Biochemist: A phenylalanine sits in a loop of our target, a carboxyltransferase domain-containing protein from Betaproteobacteria, and a 74-residue minibinder is modelled around it.

The target sequence is: MKLLPLGDAAWTLEFGRHLDPALAEQVARLAARVRAACLPGVVDLVPTLRSLTVHFEPEAVEAELLGAQLLALAADDDAADATGRCWRLPICTEPALAPDLAELAARVGLAPQAVRALLCGTTLRVGLIGFMPGFPYLIGLPQALHLPRRATPRTRVPTGSVALAAGLCGVYPWDSPGGWWLVGHLPLPLFEADHPQAPAWLAAGDRLCWQPVDAATHAALAADWAAGRLRREDFLMPEEA

The starting binder is: GFDIDFPDRMVEFLPGNPNEFEIAIRLARELYEEEDEETEEAIERIEELLDEYRETGDIEILYLILYLLFQYFF

Predicted structure:
Amino acid sequence: MKLLPLGDAAWTLEFGRHLDPALAEQVARLAARVRAACLPGVVDLVPTLRSLTVHFEPEAVEAELLGAQLLALAADDDAADATGRCWRLPICTEPALAPDLAELAARVGLAPQAVRALLCGTTLRVGLIGFMPGFPYLIGLPQALHLPRRATPRTRVPTGSVALAAGLCGVYPWDSPGGWWLVGHLPLPLFEADHPQAPAWLAAGDRLCWQPVDAATHAALAADWAAGRLRREDFLMPEEA
Amino acid sequence: GFDIDFPDRMVEFLPGNPNEFEIAIRLARELYEEEDEETEEAIERIEELLDEYRETGDIEILYLILYLLFQYFF
Repeated sequence: MKLLPLGDAAWTLEFGRHLDPALAEQVARLAARVRAACLPGVVDLVPTLRSLTVHFEPEAVEAELLGAQLLALAADDDAADATGRCWRLPICTEPALAPDLAELAARVGLAPQAVRALLCGTTLRVGLIGFMPGFPYLIGLPQALHLPRRATPRTRVPTGSVALAAGLCGVYPWDSPGGWWLVGHLPLPLFEADHPQAPAWLAAGDRLCWQPVDAATHAALAADWAAGRLRREDFLMPEEA
Repeated sequence: GFDIDFPDRMVEFLPGNPNEFEIAIRLARELYEEEDEETEEAIERIEELLDEYRETGDIEILYLILYLLFQYFF
């Protein structure tokens, strides 16, 4: 772990050199501890998969003192303190909702059903939420499913598209351009701007298991959600022993 | 949705959420650094544009940053 200055008004704590679920969890725990500490002069935190950047007012806090406080909080890490919720969310991988599944499968040397089985058989971790509102960067994808993004992005990726790239799984929260491989579709919104407490459904440190569903079940879940018959809590899993 | 005008939706969202570009740039470096020279140049160009946006508030810069982020990283 390294503490690096970023200009005159930020510190970056950097962890390791490679994507690692344990590092992303460490970053998420550190971000939570720094927020809870309410350190004077801190104006924002920017967590990523293996770094935390802390922005501060240089006139309100001595940078070296803050750096020492950040290092002390980082050194006091305890993996047993991590408490995320565990979600089981529906994914439909039928061809109309998974336009890149067959091509991705061919590139990684697997049948499409094996890609689905590996994806749905893996407990993924939310490394962070960001950039696009509510977009989860899910880590822990089996190495067999790691590949670079597509060379040419799509002009329009549908809201709810479940996608893979660079060892990550994500879900596009809006219709947008995008170059990640579309392997399924989640019929539920991960971002709700007008939610009274938590616009983003998922949070860093959460776990996610994909539940495969057919197209009929996918459509029924979308309709049930739109009708107000479902809540986020309906998709919570009991914490694993 | 009713309105599928993605660049405008992001441009409305981002001024209230200024660190989201920093997240995108840091992720690009963490995932794609050392991919190739073109990718590194795109990251550097986005960082320069973000600095210019922070100084000027020029909304057209946000549209260019979004184009580059989605062309190369998302």

How do the two meet?

Structural biologist: Binder helices 1, 2 and 4 converge on that residue, Phe131. Helix 1 also covers target Trp174, helix 2 runs past target Val46 and Thr48, and the binder's C-terminus lies by target Arg149. Every structure and binding verdict here is computed, not measured. Each variant is compared with the parent, the best design so far, and its mutations are kept only if it does better.

Biochemist: What happens with R9T and F74Y?

Structural biologist: Predicted binding is reduced. Thr9, in helix 1, still meets target Trp174. The terminal Tyr74 keeps its backbone hydrogen bonds, reaches target Trp180 and hydrogen-bonds to target Tyr137. However, binder Glu20 loses its bond to the Phe131 backbone and binder Phe6 leaves Trp174, which may outweigh those gains.

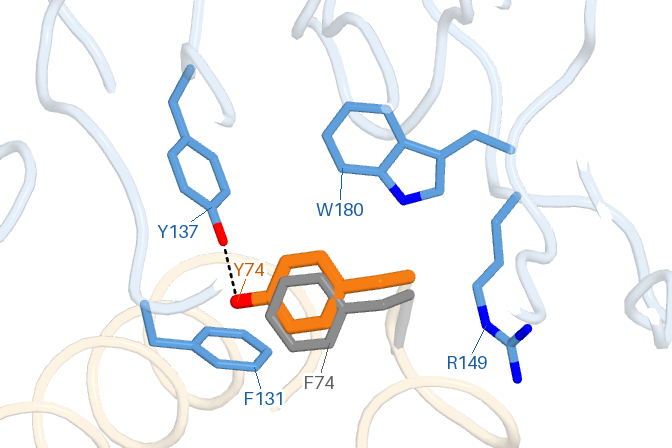
F74Y is shown with target Phe131, Tyr137, Arg149 and Trp180, with the old side chain gray, the new one orange and target residues blue. Throughout, dashed lines are the polar contacts of just the one model drawn; the description keeps to bonds found in a majority of the models.

Biochemist: And E20D with R26H, both in helix 2?

Structural biologist: The predicted effect is negative. Glu20 hydrogen-bonds to the backbone of target Phe131, whereas Asp20, a carbon shorter, only grazes that residue. His26 stays against target Thr48 but lacks the arginine's bond to Thr53. Both replacements seem short of reach, though their effects can't be separated.

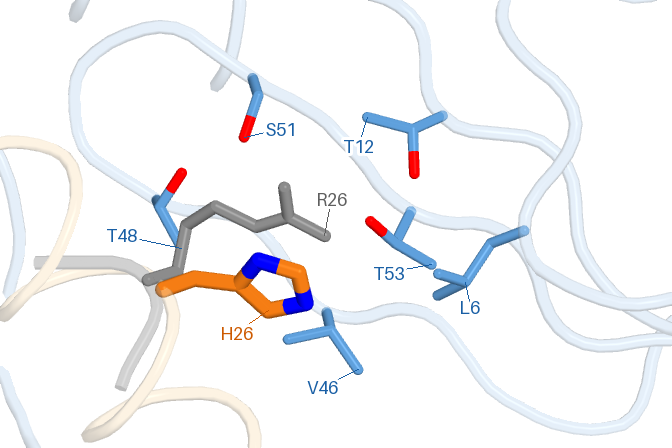
R26H is shown with target Val46, Thr48, Ser51 and Thr53.

Biochemist: What about N19D and Y72F?

Structural biologist: Predicted binding is much weaker, and the binder shifts. Asn19 in helix 2 hydrogen-bonds to target Asp44; Asp19 loses that bond and lies against target Leu6. Repulsion between carboxylates is a plausible cause, and the shift also brings binder Glu20 near Asp44. In helix 4, Phe72 touches target Arg149 without the backbone bond Tyr72 makes.

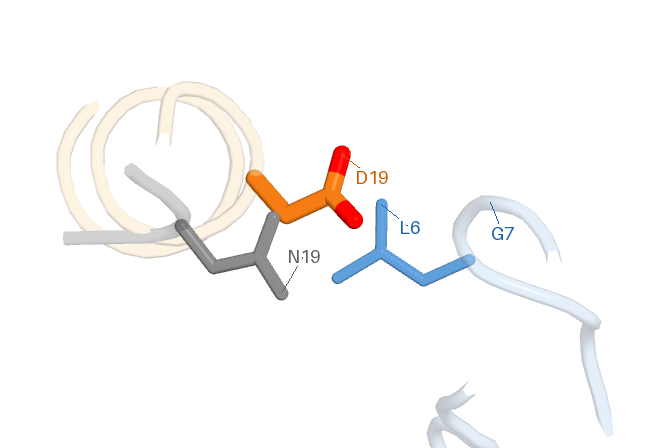
N19D is shown with target Leu6 and Gly7, the old binder laid onto the new pose.

Biochemist: How do A24S and F70R fare?

Structural biologist: They are expected to reduce affinity sharply. Ser24 in helix 2 still touches target Phe131. Phe70 in helix 4 rests against target Phe131, Met132 and Pro177, but Arg70 gives up the first two and bonds to the Asp175 backbone. Binder Phe6 loses its contacts too. Both mutations add polarity to a greasy patch, which probably suits it poorly.

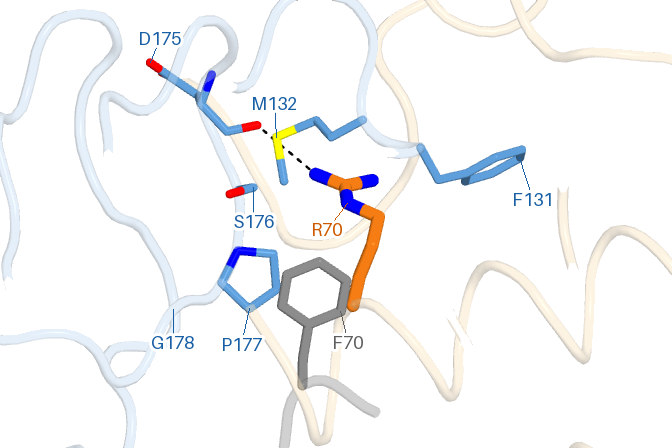
F70R is shown with target Phe131, Met132, Asp175 and Pro177.

Biochemist: Suppose helix 2 takes R26D and L31V.

Structural biologist: Predicted binding is essentially unchanged. Asp26 keeps target Thr48 and drops the Thr53 bond, while Val31 keeps target Leu168 and drops Ala166. Binder Glu30 gains a bond to the target's Ser51 backbone, perhaps compensating. So the Thr53 bond looks dispensable, which casts suspicion on E20D in the earlier pair.

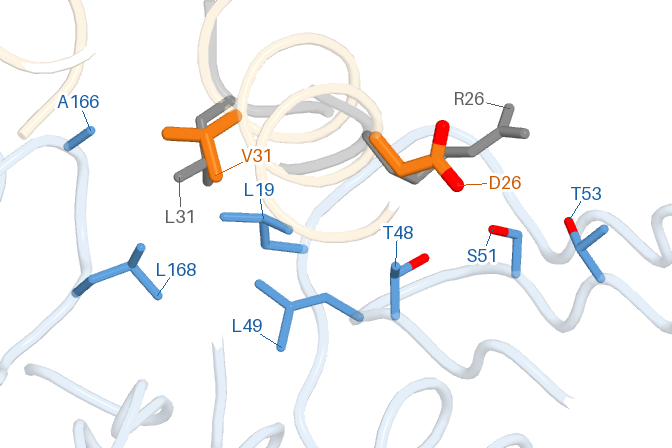
R26D and L31V are shown with target Thr48, Thr53, Ala166 and Leu168.

Biochemist: What do L31W and L69R do?

Structural biologist: The predicted effect is strongly negative, and the binder can't be placed reliably, so there are no new contacts to read. In the parent, Leu31 fits against target Ala166 and Leu168, and Leu69 in helix 4 against Phe131. Tryptophan could crowd the first spot, or arginine could bury a charge at the second.

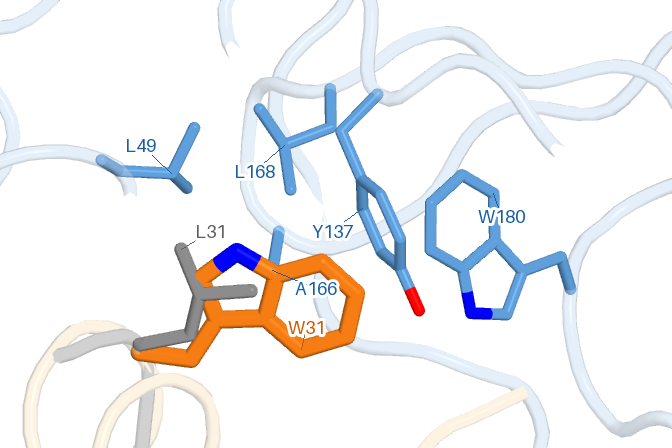
L31W is shown with target Leu49, Tyr137, Ala166 and Leu168.

Biochemist: And L66V with F74H?

Structural biologist: Predicted binding stays about level. Val66 in helix 4 preserves the leucine's contact with target Phe131. His74 retains the backbone bonds to target Tyr172 and Gly179, touches Phe135 and hydrogen-bonds to Tyr137. Binder Phe6 loses its contacts, while binder Arg9 gains a salt bridge to target Asp194, so the changes may cancel.

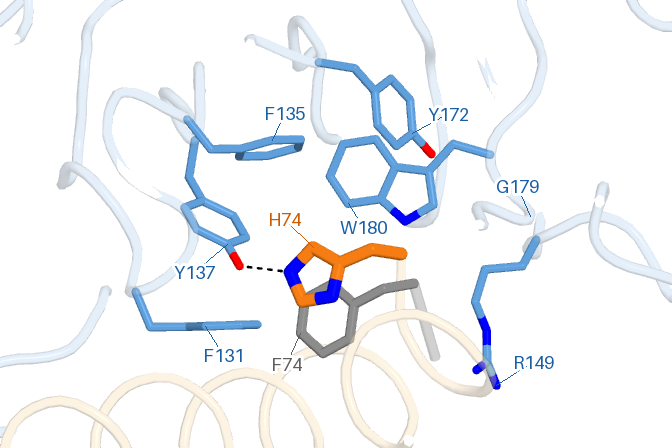
F74H is shown with target Phe131, Phe135, Tyr137, Tyr172 and Gly179.

Biochemist: What comes of P7F and Q71M?

Structural biologist: Predicted binding is improved, and this variant becomes the parent. Pro7 in helix 1 has no consistent partner, but Phe7 reaches target Pro177. Met71 in helix 4 keeps the backbone bond to target Arg149 and adds Pro153. Binder Phe2 also settles against target Pro153, Thr155 and Pro177. Proline rings offer nonpolar surface, so covering them probably helps, though neither mutation can take sole credit.

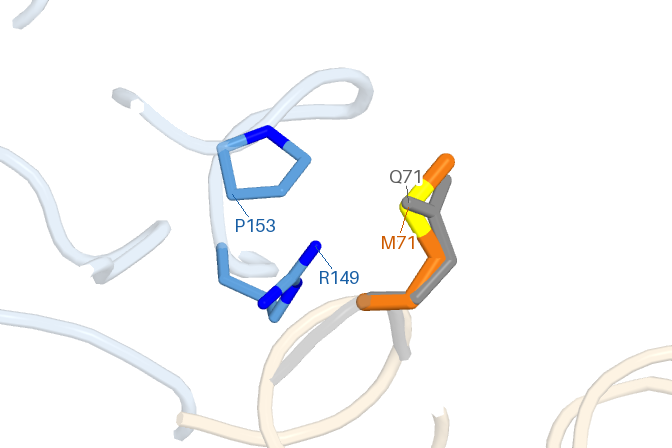
Q71M is shown with target Arg149 and Pro153.

Biochemist: How about F2Y and E20Y?

Structural biologist: Predicted binding is far weaker. Tyr2, in the N-terminal loop, holds none of the phenylalanine's contacts, perhaps because its hydroxyl is awkward to bury there. Tyr20 touches target Phe131 but loses the glutamate's bond to its backbone. Binder Phe70 and Met71 also lose their backbone bonds to target Arg149.

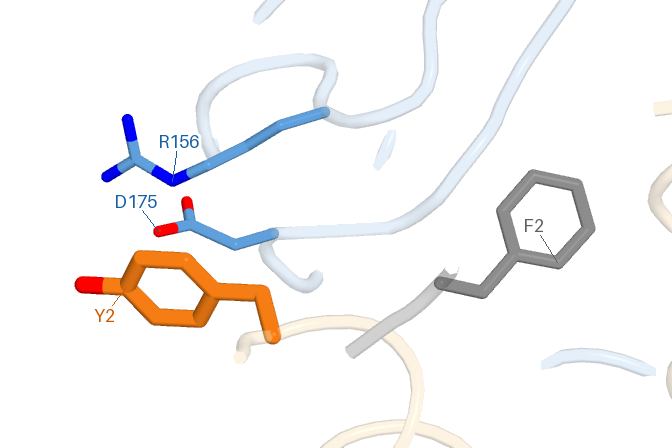
F2Y is shown with target Arg156 and Asp175, the old binder laid onto the new pose.

Biochemist: And if F2Y is paired with R9F?

Structural biologist: That is expected to reduce affinity. Tyr2 again comes away from the target's prolines. Phe9 keeps target Trp174 and adds Pro133, but neighboring Met10 loses Trp174. The repeated detachment points toward F2Y, without clearing R9F.

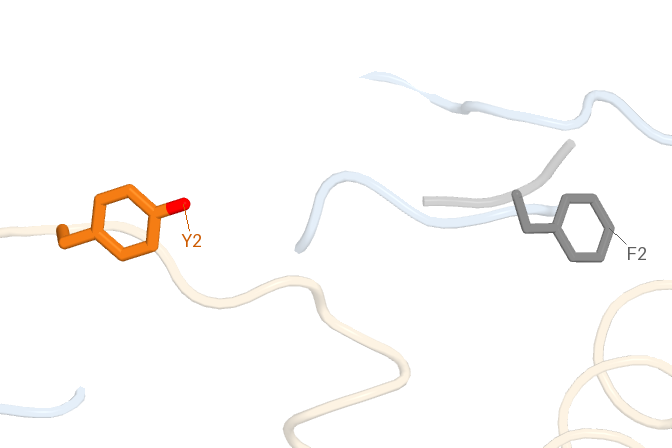
F2Y is shown with the old binder laid onto the new pose and no target residue near enough to draw.

Biochemist: What about E33Y and F73L?

Structural biologist: The predicted effect is negative. Glu33, in the loop after helix 2, forms a salt bridge with target Arg50, and neutral Tyr33 finds no lasting partner. Phe73 in helix 4 bonds through its backbone to target Trp180, which Leu73 merely brushes. The ring may help hold that backbone in position.

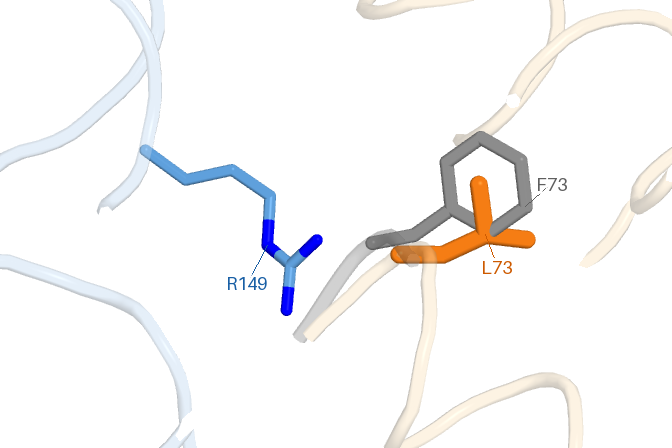
F73L is shown with target Arg149.

Biochemist: What do L14N and I23M give?

Structural biologist: Predicted binding is stronger, so both pass into the parent. Leu14, in the loop after helix 1, has no regular contact, whereas Asn14 hydrogen-bonds to the backbone of target Phe131. Ile23 in helix 2 meets only target Val46; the longer, flexible Met23 also reaches Leu128, Gly130 and Phe131. A satisfied backbone group and a better-filled hydrophobic space could both contribute, even though binder Phe7 lets go of Pro177.

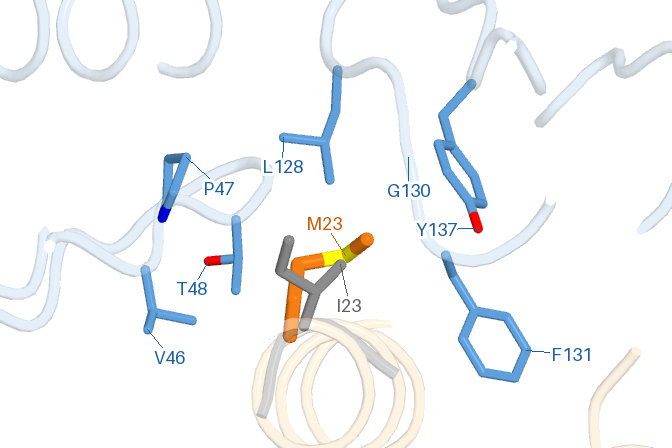
I23M is shown with target Val46, Leu128, Gly130 and Phe131.

Biochemist: And N19S with F21Y, in helix 2?

Structural biologist: Predicted binding hardly moves. Ser19 loses target Val46 but still hydrogen-bonds to Asp44, suggesting that a neutral donor is what counts. Tyr21 meets target Phe131 as the phenylalanine does.

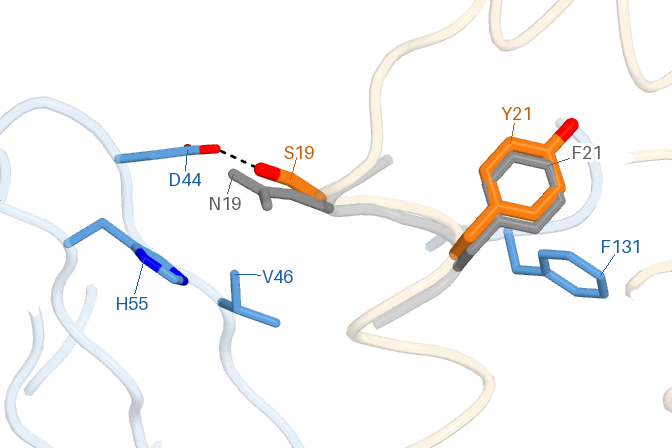
N19S and F21Y are shown with target Asp44, Val46, His55 and Phe131.

Biochemist: How does R26Y do alongside F73L?

Structural biologist: Predicted binding is greatly reduced. Tyr26 touches target Thr48 without bonding to Thr53, and Leu73 again loses the bond to target Trp180. Binder Asn14 loses its Phe131 bond too. Since Asp26 is tolerated without Thr53, the ring's bulk or F73L seems a likelier cause.

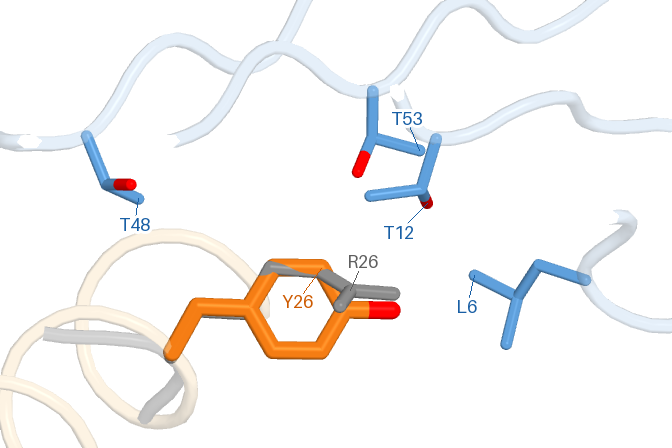
R26Y is shown with target Leu6, Thr12, Thr48 and Thr53.

Biochemist: What about M10L and Y32F?

Structural biologist: Predicted binding is about the same. Leu10 in helix 1 keeps target Phe131 and Met132 but falls short of Trp174. Phe32 in helix 2 lies against target Arg149 and Ala166 just as tyrosine does, so the hydroxyl appears unnecessary.

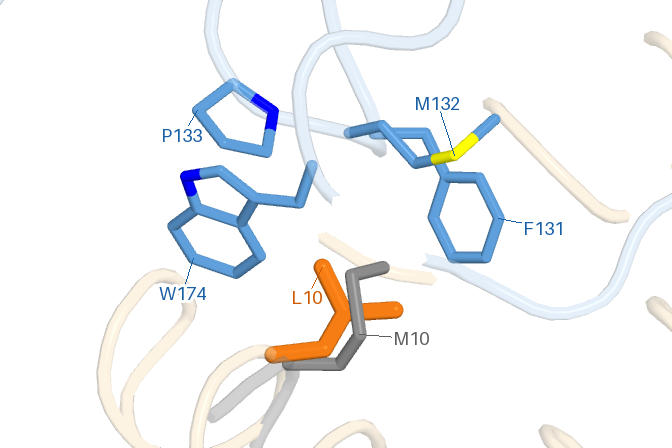
M10L is shown with target Phe131, Met132, Pro133 and Trp174.

Biochemist: And F21Y together with L31I?

Structural biologist: The predicted effect is neutral. Tyr21 again preserves the contact with target Phe131. Ile31, like valine earlier, keeps target Leu168 and loses Ala166, so a modest aliphatic side chain seems sufficient.

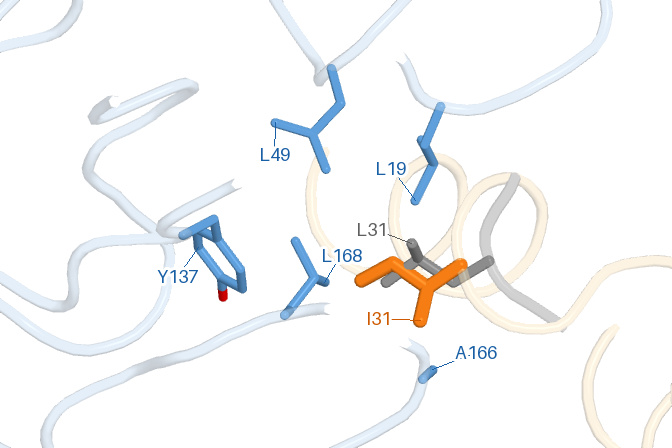
L31I is shown with target Leu49, Tyr137, Ala166 and Leu168.

Biochemist: What happens with E34D and L69F?

Structural biologist: Predicted binding is weaker. Neither acid at loop position 34 engages the target consistently, and Phe69 touches target Phe131 as leucine does. Binder Phe70 loses its backbone bond to target Arg149, but binder Phe74 gains one to Trp180. The contacts don't clearly explain this result.

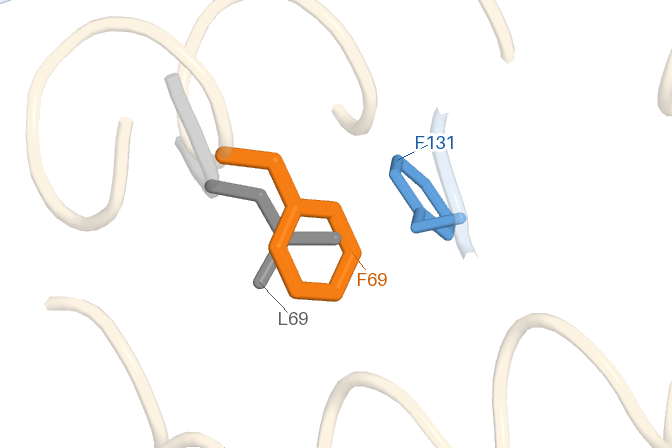
L69F is shown with target Phe131.

Biochemist: And R9E with F13M, in helix 1?

Structural biologist: They are expected to lower affinity. Glu9 still touches target Trp174. Met13 keeps target Pro133 and Trp174 but loses the phenylalanine's contact with Phe191, and adjacent Asn14 loses its bond to Phe131. The ring may steady this end of the helix, although the charge reversal could matter too.

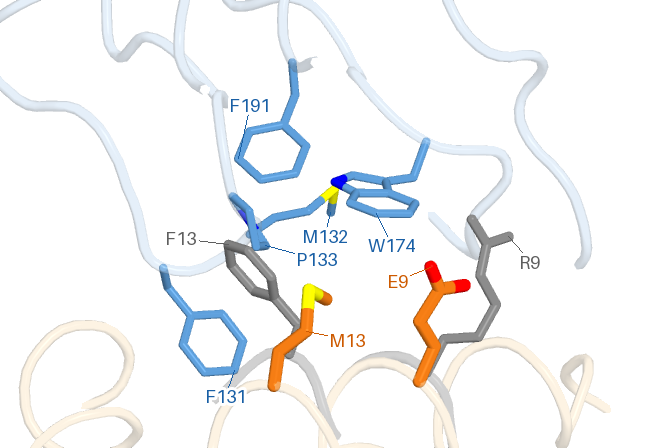
F13M and R9E are shown with target Phe131, Pro133, Trp174 and Phe191.

Biochemist: Which design comes out best overall?

Structural biologist: The one carrying P7F, L14N, I23M and Q71M. Its predicted binding is much stronger than the starting binder's, and its interface is modelled with confidence.

Its sequence is: GFDIDFFDRMVEFNPGNPNEFEMAIRLARELYEEEDEETEEAIERIEELLDEYRETGDIEILYLILYLLFMYFF

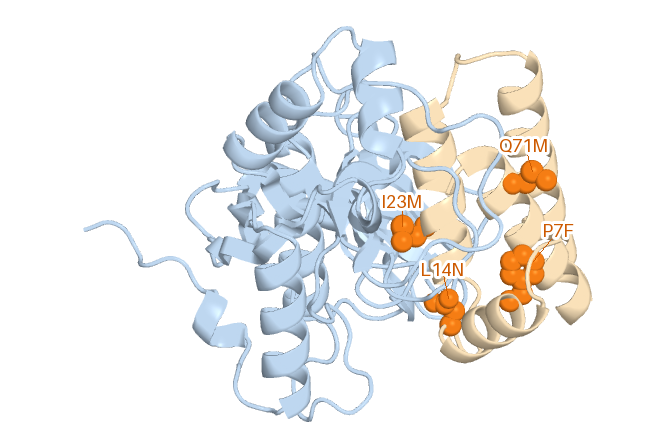
The whole final complex is shown with the target pale blue, the binder pale orange and side chains that differ from the start as orange spheres.

Biochemist: So what does this target want from a binder?

Structural biologist: The predictions favor a hydrophobic collar around target Phe131, including binder Met10, Met23, Leu69 and Phe70, with Asn14 and Glu20 hydrogen-bonding to its backbone. They favor nonpolar cover for the target's prolines from Phe2 and Met71, and Phe13 beside target Trp174 and Phe191. Position 19 suits a neutral donor facing target Asp44, position 31 a modest aliphatic residue, and positions 30 and 33 glutamates near target Arg50. The C-terminus, including Phe73, should keep its backbone bonds to target Arg149, Tyr172, Gly179 and Trp180. Positions 10, 21, 32 and 66 tolerate conservative changes.

Because the mutations come in pairs, individual blame is uncertain, but the predictions argue against arginine at 69 or 70, an acid at 19, tyrosine at 2, tryptophan at 31, leucine at 73, and replacing Arg9 or Glu20.